Mutating a nanobody against a RelE/ParE family toxin

The target was a type II toxin-antitoxin system RelE/ParE family toxin from Bacteroidota: MKSGFNIIWSDEAKNNLLCIIDYFETNWNEKGLRNFFEKFEKTLQLISQNPQIFRLTNKRKNVRKCVFSKQTSIYYKFENNKVYLITLFDNRQNPKRLKILKVK

The starting nanobody, numbered sequentially along its chain, was: QVQLVESGGGLVQPGGSLRLSCAASGFNIRAYYLYWVRQAPGKGPEWLSHMPQYSDDRKYTDSVKGRFTISRDNAKNTLYLQMNSLKPDDTAVYYCVARLPPMRGDPYWGQGTQVTVSS

Modelled complex:
């Protein structure tokens, strides 16, 4: 009966998700991967039903931040019955972390 | 472009077996929930099975439980449905479906492959 906001994935967020999966697989942590997706599914359902539930970030106009775990934050915005997933920031397996560690 | 292509359908006797394949291109199935759905003539779509991004939590509708097995090969970017002990009631067009989280998100659908079970 009631429908939530449709979730729209950016290419950046899709790539971030693949990096998170790579982290768990590389570390042979299948339980961690299952737990991640179970929680992630519940979190996206919550955002889809109540996109205003997490606080606006001061860093970007209309962008909200969900602190998903110690390592992972979900950045999104919403309008016109759609939620746009902008970035899944994760400090363990994010290519940004690898780039930061490289020395010229 | 994003594409799902089913294959392996055909005509089979009751009690027989078939293995359906669903080859994905344009995206990496590792990030997706994967599903098998069928549609018999004159009926609505019936969800059969799905599996999450991890391999150990596969689900089945009661009518196929014990007879059908969903699996994936991430290296080949391909989803499979092993169908055993086929019955005439299994006659349908079979589709693979892929969704990024959440499980009710916008799906990608394959074109379907026909399975016919008859004597």
């Amino acid at each position: 009966m009631k429908s939530g906001f449709n979730i729209i994935w950016s290419d950046e967020a899709k790539n971030n998700l693949l990096c998170i999966i790579d982290y768990f697989e590389t570390n042979w942590n299948e339980k961690g991967l299952r737990n991640f997706f179970e929680k992630f599914e519940k979190t996206l359902q919550l955002i889809s039903q109540n996109p205003q539930i997490f606080r606006l970030t001061n860093k970007r106009k209309n962008v909200r931040k969900c602190v998903f775990s110690k390592q992972t934050s979900i950045y999104y915005k919403f309008e016109n019955n759609k939620v746009y997933l902008i970035t899944l920031f994760d400090n363990r397996q994010n290519p940004k972390r690898l780039k930061i560690l490289k020395v010229k | 472009q994003v594409q799902l292509v089913e294959s392996g359908g055909g005509l089979v006797q009751p009690g027989g077996s078939l293995r359906l394949s669903c080859a994905a291109s344009g995206f990496n199935i590792r990030a997706y929930y994967l599903y098998w759905v069928r549609q018999a003539p004159g009926k609505g779509p019936e969800w059969l099975s799905h599996m999450p991004q991890y391999s150990d939590d596969r689900k089945y509708t009661d009518s196929v439980k014990g007879r059908f097995t969903i699996s994936r090969d991430n290296a080949k970017n391909t989803l499979y449905l092993q169908m055993n002990s086929l019955k005439p009631d299994d006659t349908a067009v079979y589709y693979c479906v892929a969704r990024l989280p959440p499980m009710r998100g916008d799906p990608y659908w394959g074109q379907g492959t026909q399975v016919t079970v008859s004597s």

All structures and changes in binding described here were computed, not measured.

The first mutant carried Tyr33→Asn in the nanobody's CDR1, where the tyrosine formed a hydrogen bond with the toxin's Glu41. When it was modeled, the complex was greatly destabilized, and no reliable binding pose emerged. Asparagine can also form hydrogen bonds, but it was probably too short to reach the glutamate or fill the ring's space.

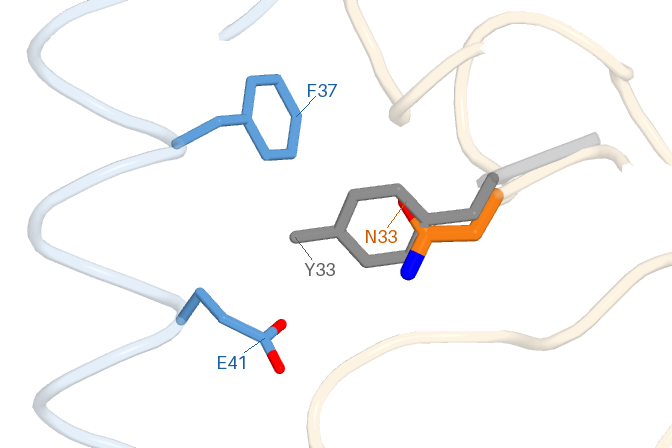
Tyr33→Asn overlaid on the lead's pose near toxin Phe37 and Glu41, with the old side chain in gray, the new one in orange and toxin residues in blue. These views use one predicted model apiece and draw its polar contacts as dashes; the description keeps to bonds found in a majority of the models.

Tyr54→Lys replaced a CDR2 ring that rested against the toxin's Leu33, Arg34 and Phe37. The modeling suggested that this greatly loosened binding relative to the current lead, still the starting design. The mutant could not be placed with confidence, perhaps because it brought a positive charge close to Arg34.

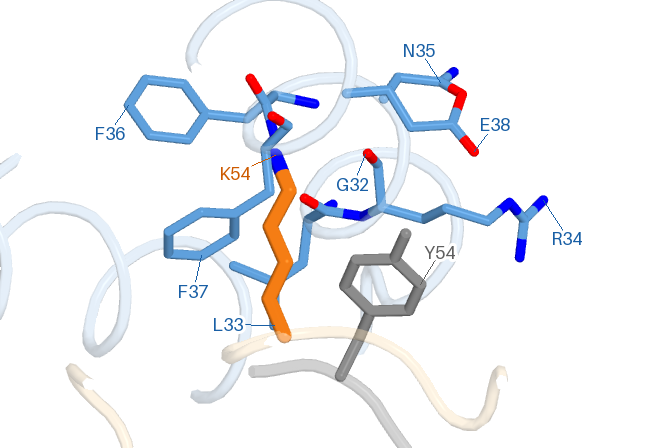
Tyr54→Lys overlaid on the lead's pose near toxin Leu33, Arg34 and Phe37.

In CDR3, Leu100→Ser changed a residue that lay against the toxin's Trp9 and Lys14. The change was predicted to hurt binding badly and gave no dependable pose. A small, polar serine presumably could not cover the tryptophan ring and the lysine's hydrocarbon stem as leucine had.

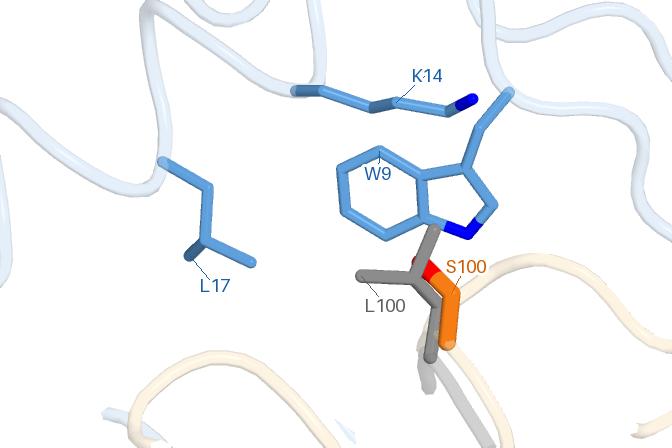
Leu100→Ser overlaid on the lead's pose near toxin Trp9, Lys14 and Leu17.

Tyr33→Phe/Ser55→Gly removed the hydroxyl that bonded to toxin Glu41, along with a CDR2 side chain that had no consistent target contact. In the model, the pair disfavored binding. Phe33 only grazed Glu41, while the Gly55 backbone gained a hydrogen bond to toxin Glu30. The new bond may not have made up for the lost one, though this mutant alone could not separate the effects.

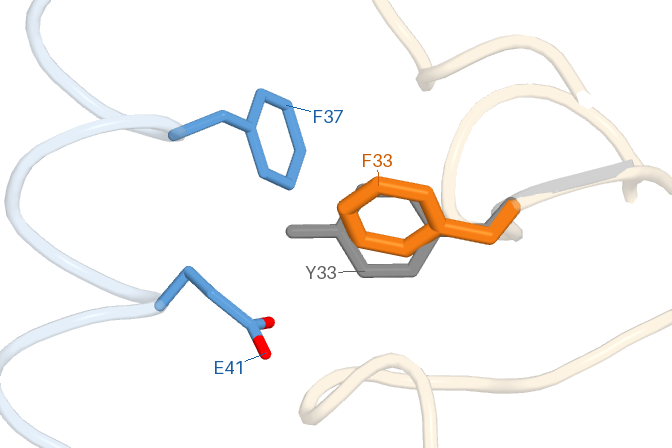
Tyr33→Phe beside toxin Phe37 and Glu41.

Ala31→Thr/Gln53→Pro altered a CDR1 alanine touching the toxin's Leu17 and Leu18 and a CDR2 glutamine lying against its Phe37. So edited, the nanobody was expected to bind far less strongly, and its position on the toxin was uncertain. Threonine may have brought a hydroxyl into a greasy patch, or proline may have distorted the loop.

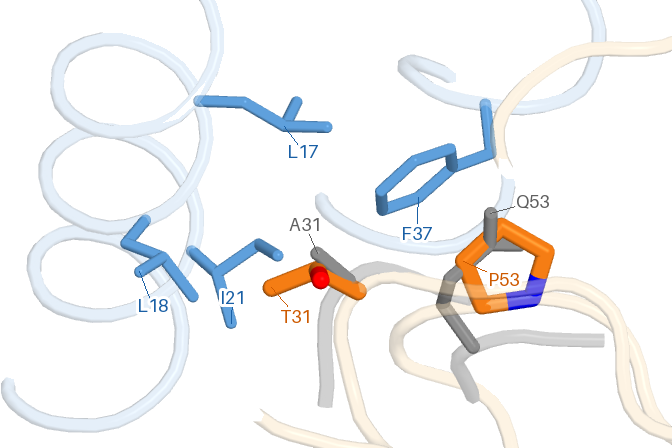
Ala31→Thr/Gln53→Pro overlaid on the lead's pose near toxin Leu17, Leu18, Ile21 and Phe37.

Ala31→His changed only the alanine facing toxin Leu17 and Leu18. When this was modeled, the complex was severely destabilized and had no convincing pose. A rigid, polar imidazole ring was probably a poor match for these aliphatic side chains.

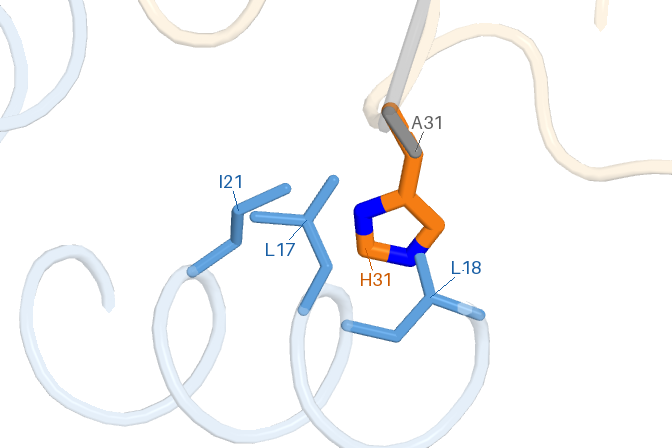
Ala31→His overlaid on the lead's pose near toxin Leu17, Leu18 and Ile21.

Tyr54→Ser took away the ring that contacted toxin Leu33, Arg34 and Phe37. The modeled complex suggested that binding was essentially unchanged, and the current lead was kept. Ser54 still touched Arg34, and both it and the neighboring Ser55 backbone formed hydrogen bonds with toxin Glu30. These gains seemed to offset the lost ring, a lost contact between the nanobody's Ala31 and toxin Leu17, and the approach of its Asp56 to the like-charged Glu30.

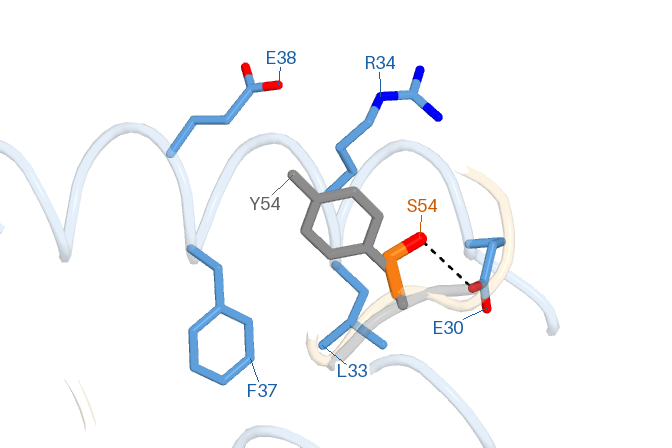
Tyr54→Ser among toxin Glu30, Leu33, Arg34 and Phe37.

Leu100→Ile/Met103→Arg changed the CDR3 leucine on toxin Trp9 and Lys14, plus a methionine that lay against toxin Glu41 and bonded to it through the backbone. The change was predicted to be very harmful to binding, with no trustworthy pose. Isoleucine's branch near the backbone or arginine's charge could have disturbed the loop, but neither was tested alone.

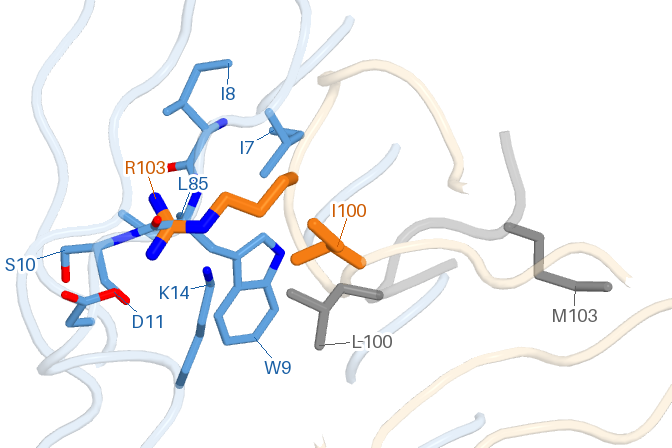
Leu100→Ile/Met103→Arg overlaid on the lead's pose near toxin Ile7, Trp9 and Lys14.

Gln53→Leu placed a nonpolar side chain where glutamine met the toxin's Phe37. This CDR2 mutation disfavored binding in the model. Leu53 still touched Phe37, but the nanobody's Ala31 lost contact with toxin Leu18. A reasonable local match may therefore have shifted the neighboring loop.

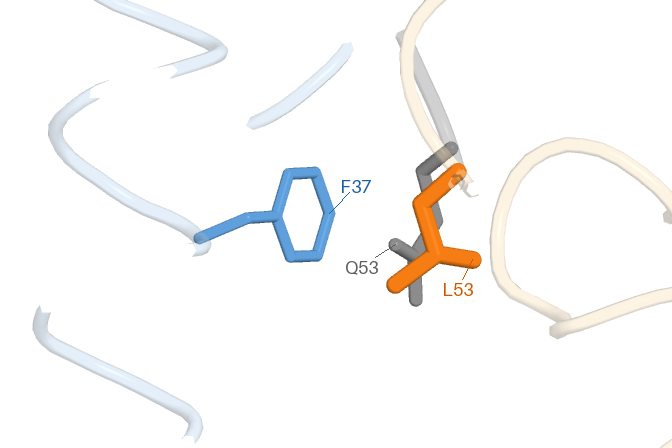
Gln53→Leu beside toxin Phe37.

Tyr54→Gln put an amide in place of the ring on toxin Leu33, Arg34 and Phe37. With this mutation, the nanobody was expected to bind much less strongly, and no clear pose was found. Since serine had been tolerated, losing the ring was not the whole explanation. The longer glutamine perhaps reproduced neither tyrosine's packing nor serine's hydrogen bond.

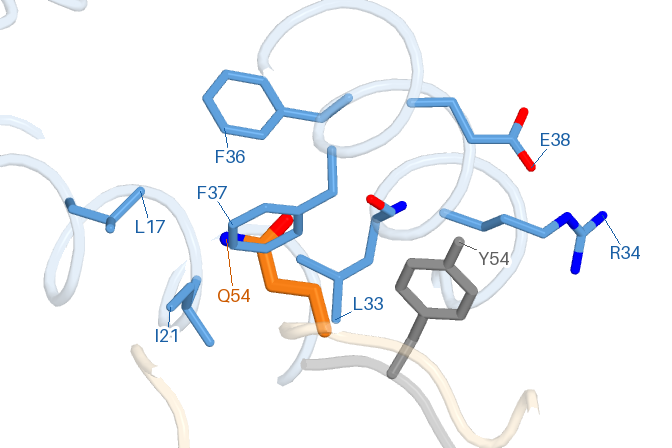
Tyr54→Gln overlaid on the lead's pose near toxin Leu33, Arg34 and Phe37.

Arg30→Gln neutralized a CDR1 residue that formed salt bridges with the toxin's Asp22 and Glu25. Modeling it left the complex greatly destabilized, without a well-defined pose. Shorter and uncharged, glutamine likely could not replace arginine's attraction to this acidic patch.

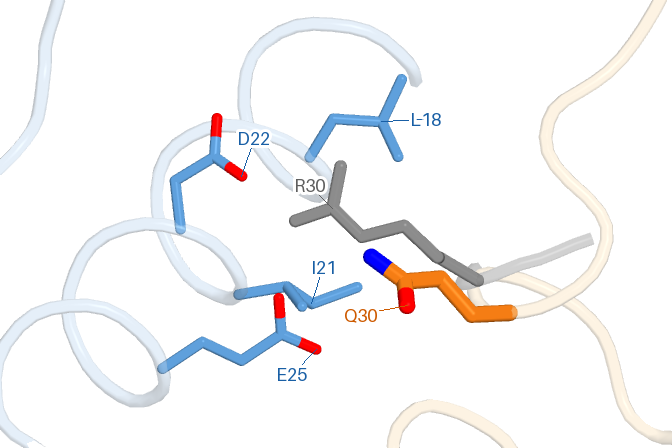
Arg30→Gln overlaid on the lead's pose near toxin Asp22 and Glu25.

Tyr33→Phe, now on its own, removed just the hydroxyl that bonded to toxin Glu41. The calculation suggested much looser binding than for the current lead and offered no reliable pose. The hydroxyl thus appeared important in this background, and Ser55→Gly may have softened its loss in the earlier double mutant.

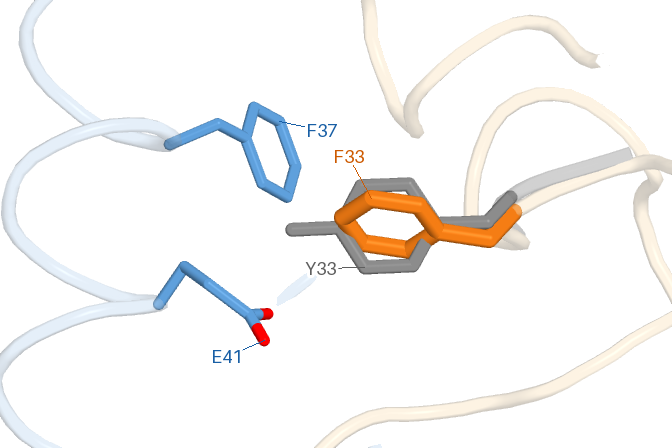
Tyr33→Phe overlaid on the lead's pose near toxin Phe37 and Glu41.

Arg30→His/Pro101→Val replaced the arginine paired with toxin Asp22 and Glu25, and a CDR3 proline that nestled against toxin Trp9, Phe37 and Phe40 with a backbone hydrogen bond to Trp9. The change was predicted to hurt binding severely, leaving the pose unresolved. Histidine is mostly uncharged and valine lacks proline's rigidity, so either could have contributed.

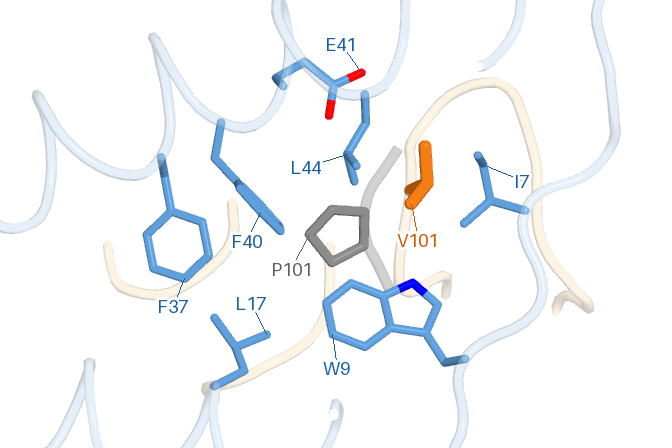
Pro101→Val overlaid on the lead's pose near toxin Trp9, Phe37 and Phe40.

Tyr54→Gln/Met103→Tyr changed both the ring on toxin Leu33, Arg34 and Phe37 and the methionine on toxin Glu41. Together they strongly disfavored modeled binding, and no pose could be trusted. Tyr54→Gln had been very damaging alone, so this said little about tyrosine at 103 except that it offered no rescue.

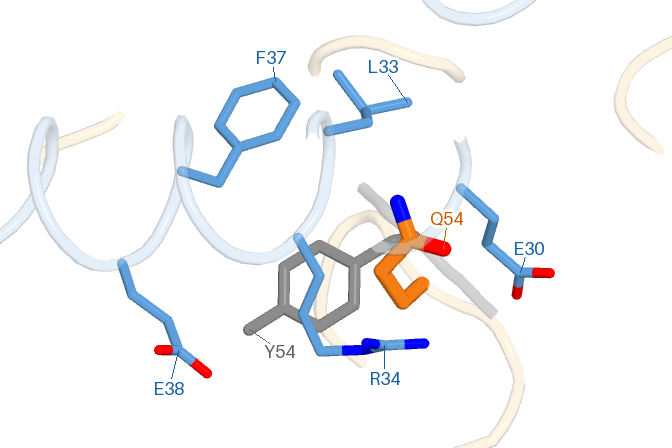
Tyr54→Gln among toxin Glu30, Leu33, Arg34 and Phe37.

Gln53→Tyr introduced an aromatic ring where glutamine contacted toxin Phe37. The edited nanobody was expected to bind far less strongly and had no settled pose. Aromatic rings often pack well together, but this site may have lacked room for another.

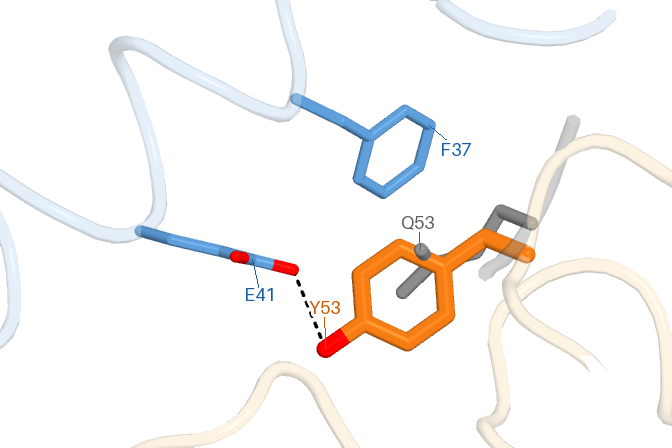
Gln53→Tyr beside toxin Phe37 and Glu41.

Tyr54→Asp put a negative charge in place of the ring on toxin Leu33, Arg34 and Phe37. When it was modeled, the complex was heavily destabilized and its geometry uncertain. Although aspartate might have paired with Arg34, it would probably have been repelled by Glu30, the toxin residue that serine had bonded to.

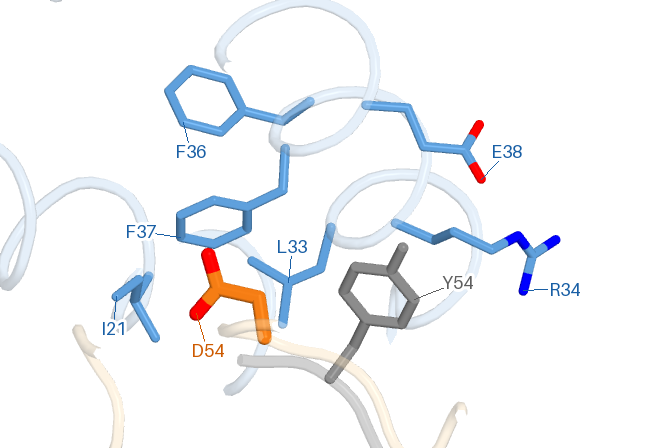
Tyr54→Asp overlaid on the lead's pose near toxin Leu33, Arg34, Phe37 and Glu38.

Met103→Leu/Gly105→Asp changed the methionine on toxin Glu41 and a CDR3 glycine with no consistent target contact. The modeled complex suggested tighter binding, and this mutant became the current lead. Leu103 kept both the packing and the backbone bond to Glu41, while Asp105 gained a hydrogen bond to the backbone of toxin Ile7, in a strand. That anchor may have helped, although neither mutation was tested separately. The nanobody's Tyr33 lost its bond to Glu41, so that bond was apparently dispensable in this new background.

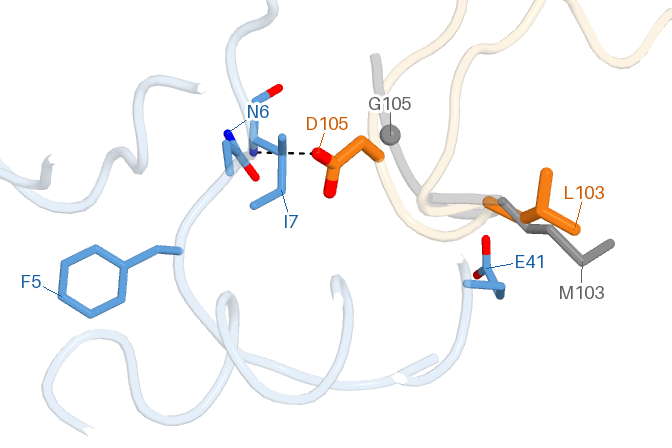
Met103→Leu/Gly105→Asp near toxin Phe5, Asn6, Ile7 and Glu41.

On this new lead, Ala31→Ile enlarged the residue touching toxin Leu17 and Leu18. The change was predicted to help binding and was carried forward. Ile31 kept those contacts and also reached toxin Lys14 and Ile21. Elsewhere, the nanobody's Arg30 settled against Leu18, and its Asp105 formed a salt bridge with toxin Lys2. Unlike histidine, isoleucine offered purely nonpolar bulk, which likely suited this hydrophobic helix face.

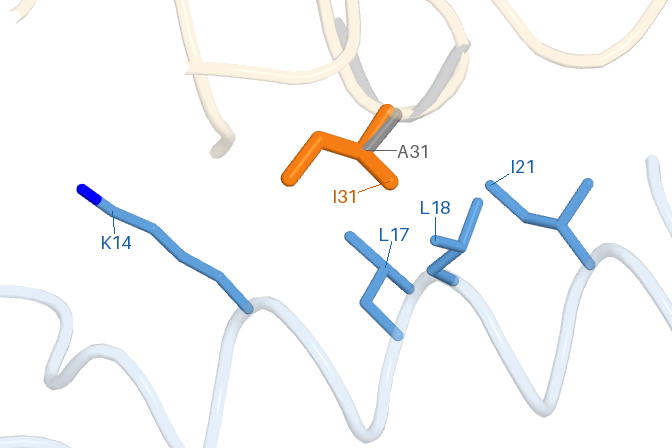
Ala31→Ile among toxin Lys14, Leu17, Leu18 and Ile21.

Gly26→Val added a side chain at a CDR1 position with no consistent target contact. The mutation favored binding in the model and joined the current lead. Val26 made no lasting contact either, but the adjacent Phe27 now lay against toxin Lys14, while the nanobody's Arg104 stopped packing against toxin Lys2. The effect was presumably indirect, perhaps because replacing a flexible glycine reshaped or steadied the loop.

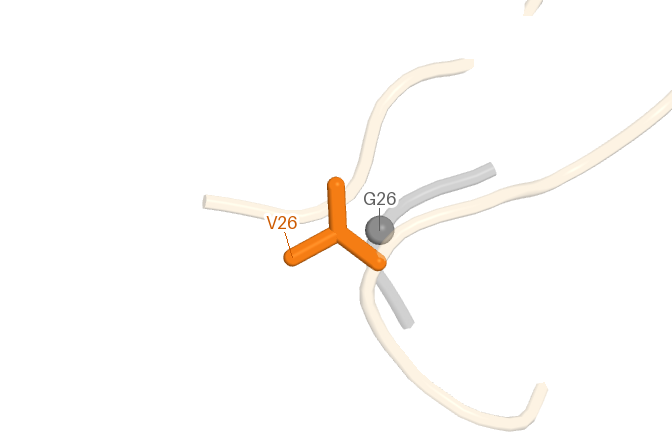
Gly26→Val, with no toxin residue close enough to be drawn.

The best design overall carried Gly26→Val/Ala31→Ile/Met103→Leu/Gly105→Asp and was predicted to bind far better than the starting nanobody, with a confidently modeled interface. Its sequence was: QVQLVESGGGLVQPGGSLRLSCAASVFNIRIYYLYWVRQAPGKGPEWLSHMPQYSDDRKYTDSVKGRFTISRDNAKNTLYLQMNSLKPDDTAVYYCVARLPPLRDDPYWGQGTQVTVSS

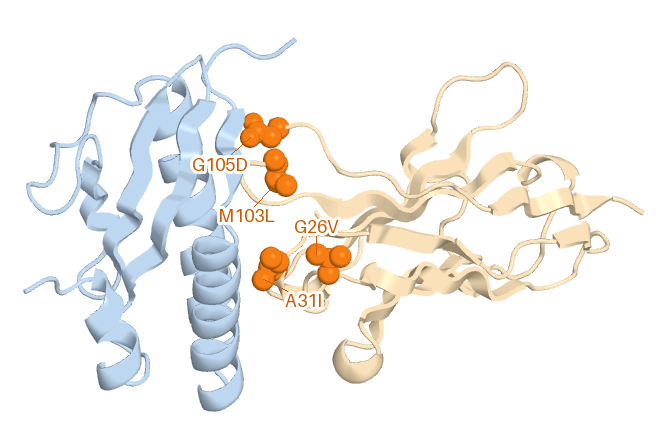
The final complex, with the toxin in pale blue, the nanobody in pale orange and the side chains that differ from the start as orange spheres.

Taken together, the predictions favored a nanobody that covered the toxin's hydrophobic surface and secured it with polar contacts. In CDR1, that meant aliphatic isoleucine at 31 against toxin Lys14, Leu17, Leu18 and Ile21, positively charged Arg30 for toxin Asp22 and Glu25, and support from Phe27 and Asn28, with valine at 26. In CDR2, it meant glutamine at 53 against toxin Phe37 and tyrosine at 54, where serine was the only tolerated substitute tried. An aspartate paired with toxin Arg34, supplied by position 56 at the start and 57 at the end. In CDR3, nonpolar Leu100, Pro101 and Pro102 covered the surface around toxin Ile7, Trp9, Phe37, Phe40 and Leu44, while Leu103 met toxin Glu41 and Asp105 bonded to the Ile7 backbone.

The predictions argued against neutralizing Arg30, placing a polar ring at 31, using leucine or tyrosine at 53, putting lysine, glutamine or aspartate at 54, and shrinking Leu100 to serine. They also favored keeping Tyr33, although its replacements were tested only before its hydrogen bond was lost.